Target, a DWNN domain-containing protein from Gouania willdenowi (possibly a single domain of it): MAHIHYKFSSKLSYATVVFDSPHITLSDLKNQIMGREKLRAADCDLQITSAQTKEEYTDDNDLIPKGSSVIVRRIPIIGGRSKSSKTHKV

Starting binder, a 118-residue nanobody: QVQLVESGGGLVQPGGSLRLSCVASGFTVSSFTMNWFRQAPGKEREFVAGVLSIGGTIYYADSVKGRFTVSRDDAKNTVYLQMNSLKPEDTGVYYCKRLKRPGYPALWGQGTQVTVSS

The predicted pose of the binder on its target:
């Protein structure tokens, strides 16, 4: 059982995503956080930054090791850019 | 000038070995998480292996664990990927990537071709 600890930059405490592998892709992590926070991918994207290194995960296939702590920022989707991306692939 | 340049790719028989190099210019590799990705024709880029900026922890995709080794030479500002027991499914273009930090955009190298074929 593996964990990623995440915190929205506006919050004081971390929540946890649980999964069954040694790492998780950025896209899967975003999907799990959005599901837990009841956010719709059509309405926003998430910026995911390592709390430890300050590095940002920017590619859907970036691998995030278990036990990582990340800072999450909600990025509003404006115009058709994100809609184009979301409607092309599920 | 800030760049990543991969080298060491080539044609090799199944079971063979190659060592890839990723030479960085304009920044210090040990200050960033550095990852290797690969892309076969018609497929998405997939993570292969990486070294974290803090602590130097190394991690691998399951498909290469035990066969590939990542290392970093800070004096040469270079990340290596030693690939042993190569299989045809390892064929693809291999890329080195620097993760994004404030003031430092994500950076990809141009890639180096690896072909494993009899």

The site was an acidic loop stretch of the target, Q52 to D62, with the strand residues L63 and P65 beside it. The nanobody met it with all three CDRs and with framework residues F37, E44, R45 and F47. Numbering runs sequentially along each chain, without an antibody scheme, and every edit was to the binder. All structures and binding outcomes here were computed, with nothing measured.

Step 1 combined S53N in CDR2 with R101V in CDR3. The serine had hydrogen-bonded to target E55, and the arginine had packed against the same glutamate. The result was a large predicted loss, with no reliable binding pose. Disturbing both neighbours of E55 and removing a positive charge may have been too much, though neither edit was tested alone.

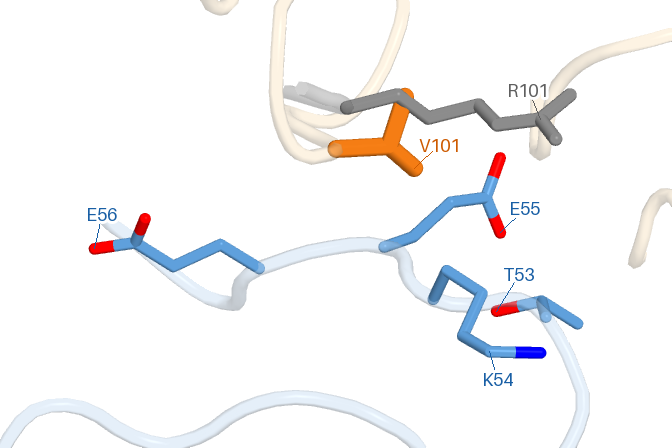
R101V laid onto the earlier pose near target T53 to E56, with the old side chain gray, the new one orange and target residues blue. Here and below, any dashes link polar atoms that lie close in one sampled model; the text follows the consensus of the predictions, so the two can differ.

Step 2 tried K100R alone. This CDR3 lysine had paired its backbone with target E56, formed a salt bridge to it, and packed against E56 and T58. Predicted binding fell sharply, and the complex could not be modelled with confidence. Since arginine kept the charge, the position probably depended on lysine's slimmer shape or particular reach.

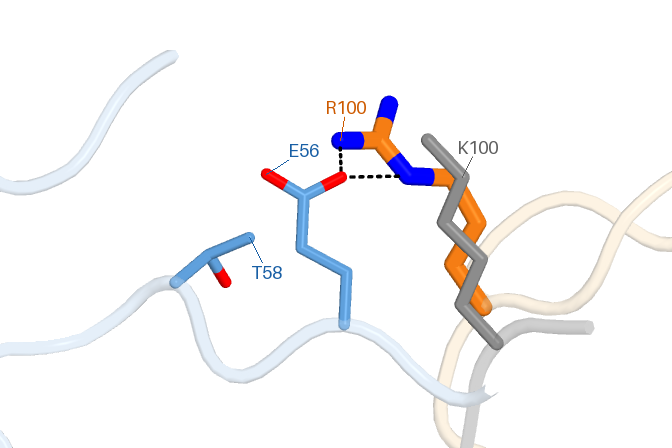
K100R beside target E56 and T58.

Step 3 paired T33L in CDR1 with K97I in CDR3. The threonine had hydrogen-bonded to target E55 through backbone and side chain, while the lysine had a hydrogen bond to target T58 and a salt bridge to target D62. A large predicted loss followed, leaving no dependable pose. Neither hydrocarbon side chain could replace those polar bonds, a likely cost on an acidic surface.

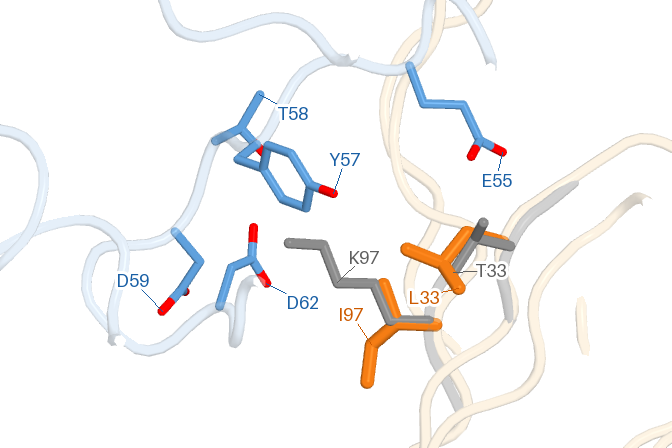
K97I and T33L laid onto the earlier pose near target E55, T58 and D62.

Step 4 put T33L with L99V, changing the threonine bonded to target E55 and a CDR3 leucine that had rested on target E55 and Y57. This gave a large predicted loss and no settled pose. The missing hydroxyl, valine's shorter reach, or both could have been responsible.

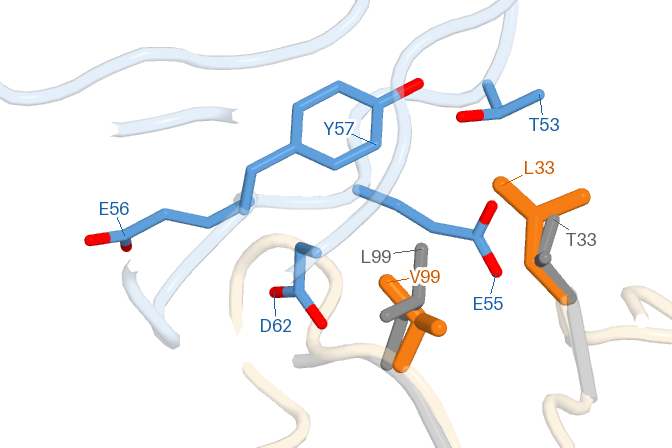
L99V and T33L laid onto the earlier pose near target E55 and Y57.

Step 5 made A106V, at a CDR3 alanine that had only grazed target T58. It brought a predicted gain and became the current lead. Valine also just brushed T58, so the contacts did not explain the improvement.

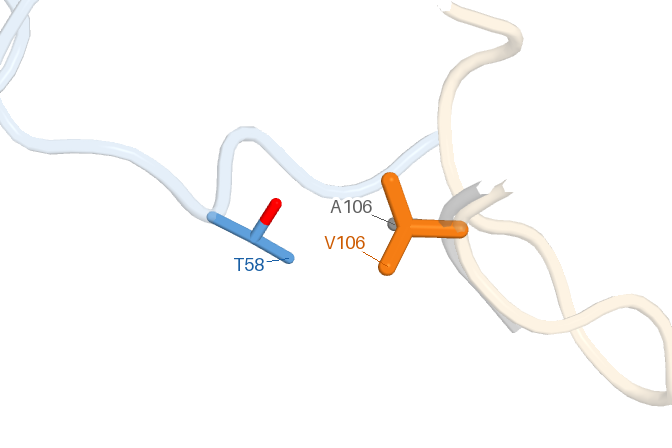
A106V beside target T58.

Step 6 joined T33G to L52W. The threonine had held target E55, and the CDR2 leucine had lightly touched target P65. Against the current lead, the predicted loss was large, and no convincing pose emerged. Glycine removed the hydroxyl and may have loosened CDR1, while tryptophan may have been too bulky.

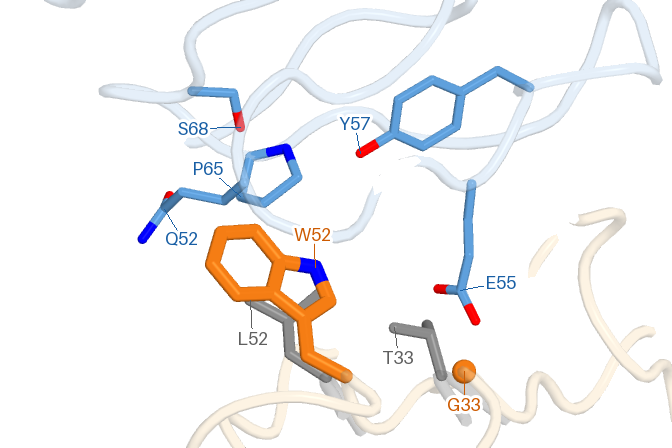
L52W and T33G near target E55, Y57 and P65.

Step 7 introduced F32E and S53H. The CDR1 phenylalanine had skimmed target E55, to which the serine was hydrogen-bonded. The pair produced a predicted loss. The new glutamate sat near E55, like charge against like, and the histidine packed on target T53 in place of bonding to E55. Binder E44 also lost its hydrogen bond to target N61. Repulsion and the missing bonds plausibly added up.

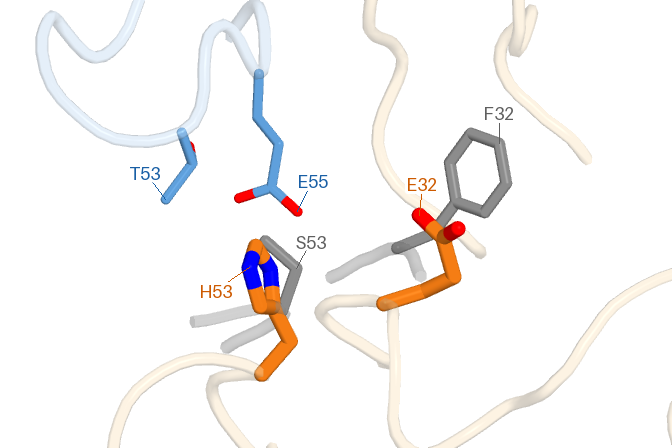
S53H and F32E near target T53 and E55.

Step 8 tested N35G with K100H. The asparagine, in CDR1, had made marginal contact with target D62, and the lysine had gripped target E56 and lain against T58. The outcome was a large predicted loss without a trustworthy pose. Histidine, shorter and mostly uncharged, was unlikely to sustain the salt bridge, though the glycine may have contributed.

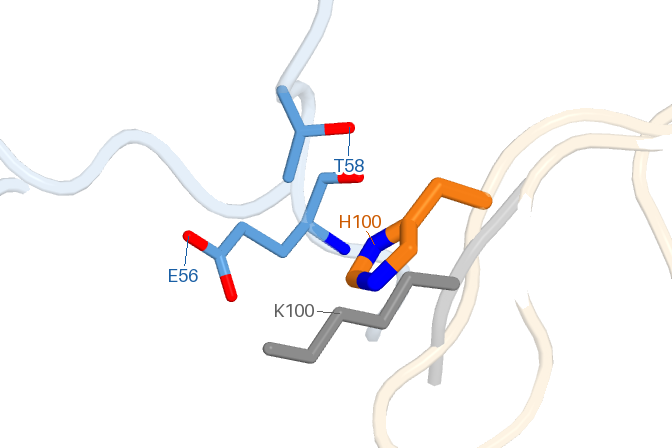
K100H beside target E56 and T58.

Step 9 combined I58T and L99M. The CDR2 isoleucine had no consistent target contact, and the leucine had packed on target E55 and Y57. A predicted gain made this the current lead, with both edits retained. The threonine stayed clear of the target, methionine kept leucine's partners, and binder D62 gained a hydrogen bond to target H23. The flexible methionine may have fitted better, but the credit could not be divided.

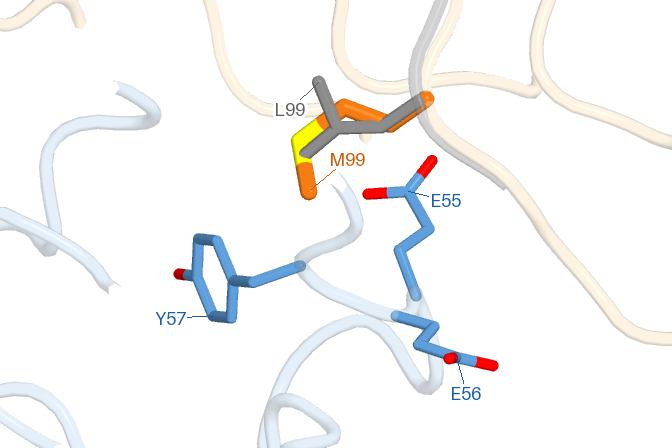
L99M beside target E55, E56 and Y57.

Step 10 brought in Y59L and R101K. The CDR2 tyrosine had lain on target L63 and P65, and the arginine on target E55. Together they yielded a predicted gain, and both passed into the current lead. Leucine packed on target H23 as well as L63 and P65, while lysine stayed against E55. Two starting contacts that had lapsed also returned: binder S53 bonding to E55, and binder I54 packing on target Q52. A compact hydrophobic residue may have seated CDR2 more snugly, although neither edit was isolated.

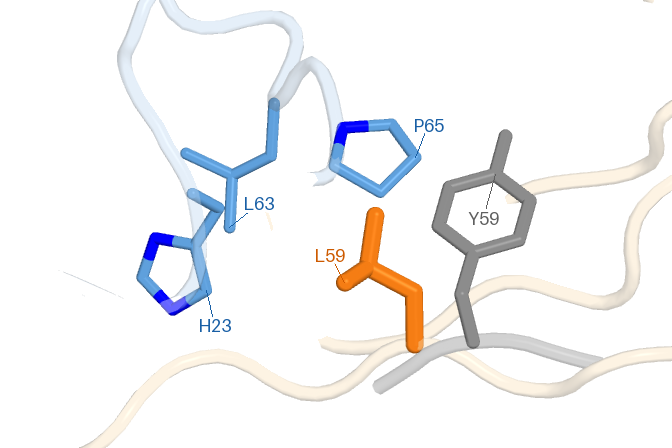
Y59L beside target H23, L63 and P65.

Step 11 tried F32K and L59G, replacing the phenylalanine at the fringe of target E55 and the leucine on target H23, L63 and P65. The model returned a large predicted loss. Lysine hardly reached E55, glycine made no lasting contact, and binder D62 lost its bond to H23. Stripping the packing from this strand patch seemed the likelier cause.

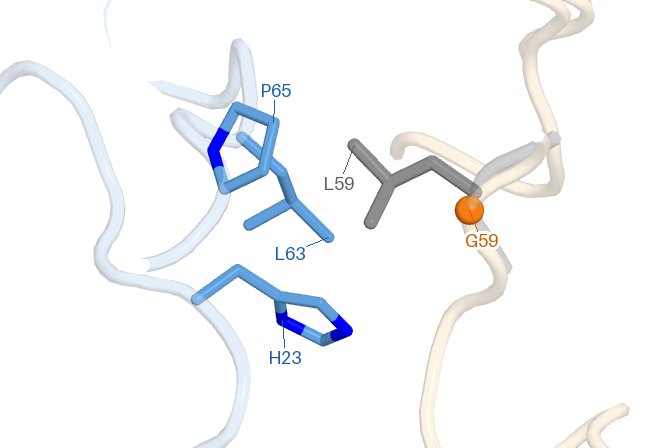
L59G beside target H23, L63 and P65.

Step 12 paired N35D with V106A. The asparagine had been just within reach of target D62, and the valine of target T58. This was a large predicted loss. Aspartate placed a negative charge near target D62, alanine still grazed T58, and binder K97 lost a salt bridge it had formed with target D59. Repulsion probably compounded the reversal of the gain from step 5.

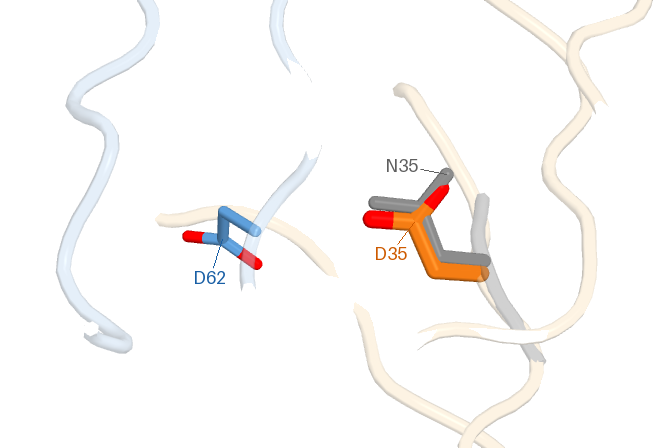
N35D beside target D62.

Step 13 made T33K and M99T, at the threonine bonded to target E55 and the methionine lying on target E55 and Y57. A predicted loss resulted. Lysine kept the backbone bond to E55, packed on Y57 and formed a salt bridge with target D62. The new threonine touched and hydrogen-bonded to E55 but missed Y57. Elsewhere, binder N35 gained a bond to target D62, framework packing shifted, and binder S53 and I54 let go of target E55 and Q52, respectively. The new bonds apparently did not make up for the disturbed fit.

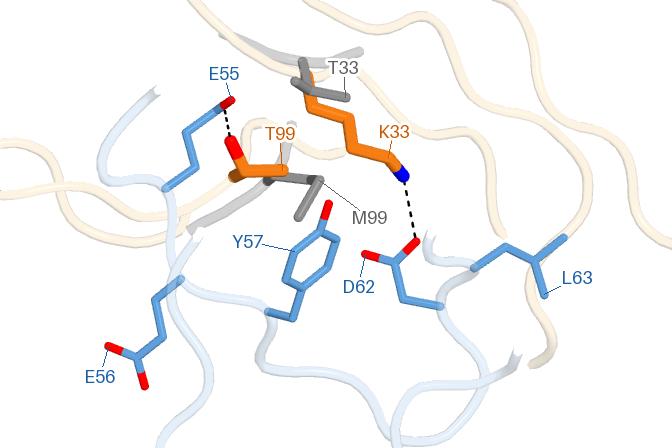
T33K and M99T near target E55, Y57 and D62.

Step 14 combined M99G and K100R. The methionine had covered target E55 and Y57, and the lysine had engaged target E56 and T58. The predicted loss was large, with the pose left unresolved. K100R alone had done as much in step 2, so glycine's share was unknown.

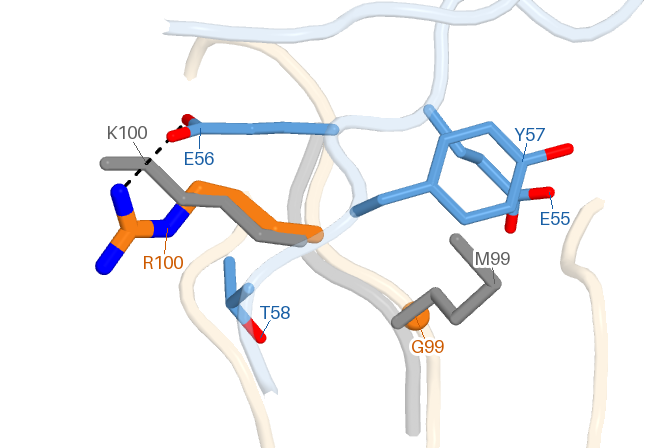
K100R and M99G near target E55 to T58.

Step 15 tested S31N in CDR1 and L52F, at residues with only glancing contact to target E55 and P65, respectively. Predicted binding was essentially unchanged, and the current lead stayed. Asparagine remained peripheral and phenylalanine packed on P65. However, binder S53, I54 and Y60 lost their respective contacts with target E55, Q52 and H23, which may have cancelled any benefit.

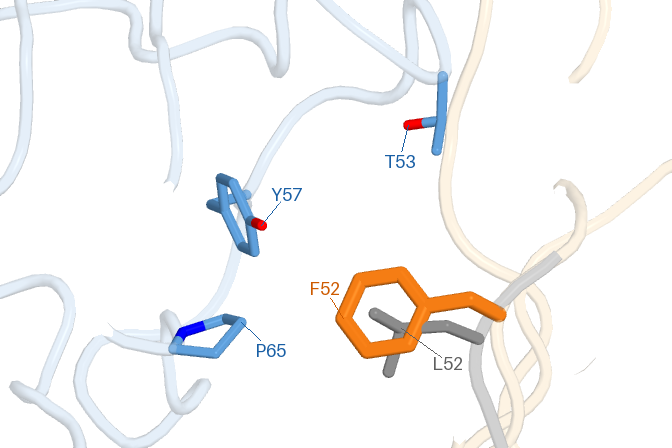
L52F near target T53, Y57 and P65.

Step 16 tried K101R and V106L. The lysine had packed on target E55, and the valine had brushed target T58. There was no clear predicted gain or loss, so neither edit was kept. Arginine still lay on E55, leucine faintly touched target T58 and H88, and binder F37 moved from target N61 to D59. Both positions seemed to tolerate these conservative swaps.

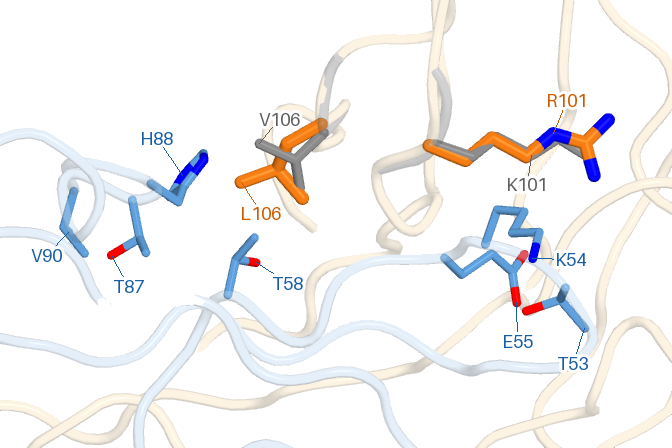
K101R and V106L near target E55, T58 and H88.

The best design was the one from step 10, carrying T58, L59, M99, K101 and V106 in place of the starting residues. It showed a large predicted gain over the start, with a confidently modelled interface.

Final sequence: QVQLVESGGGLVQPGGSLRLSCVASGFTVSSFTMNWFRQAPGKEREFVAGVLSIGGTTLYADSVKGRFTVSRDDAKNTVYLQMNSLKPEDTGVYYCKRMKKPGYPVLWGQGTQVTVSS

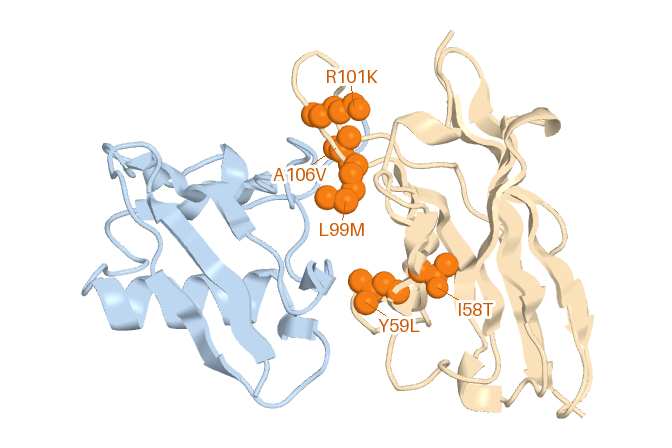
The final complex, with the target pale blue, the binder pale orange and the side chains that differ from the start as orange spheres.

On this target, the predictions favored positive and hydrogen-bonding side chains along the acidic loop. Binder K100 paired with target E56 by backbone and salt bridge, and even arginine was a poor substitute. Binder K97 bridged target D59 and D62. The small hydroxyl residues T33 and S53 held target E55, and every variant replacing either fared worse, though always with a second edit present. Binder position 101 accepted lysine or arginine.

The favored packing came from a long nonpolar residue at binder position 99, over target E55 and Y57, and leucine at binder position 59, over target H23, L63 and P65. Valine was preferred to alanine at binder position 106, for reasons the contacts left open. The framework added support, with F37, F47 and W108 packing around target D59 to L63, E44 and R45 bonding to target N61, and binder Y60 and D62 bonding to target H23.

The predictions argued against acidic residues at binder positions 32 and 35, short side chains at 99, glycine at 59, and trading the loop's polar partners for hydrophobic ones. Most of that evidence came from paired edits, so it applied more firmly to the combinations than to any single residue.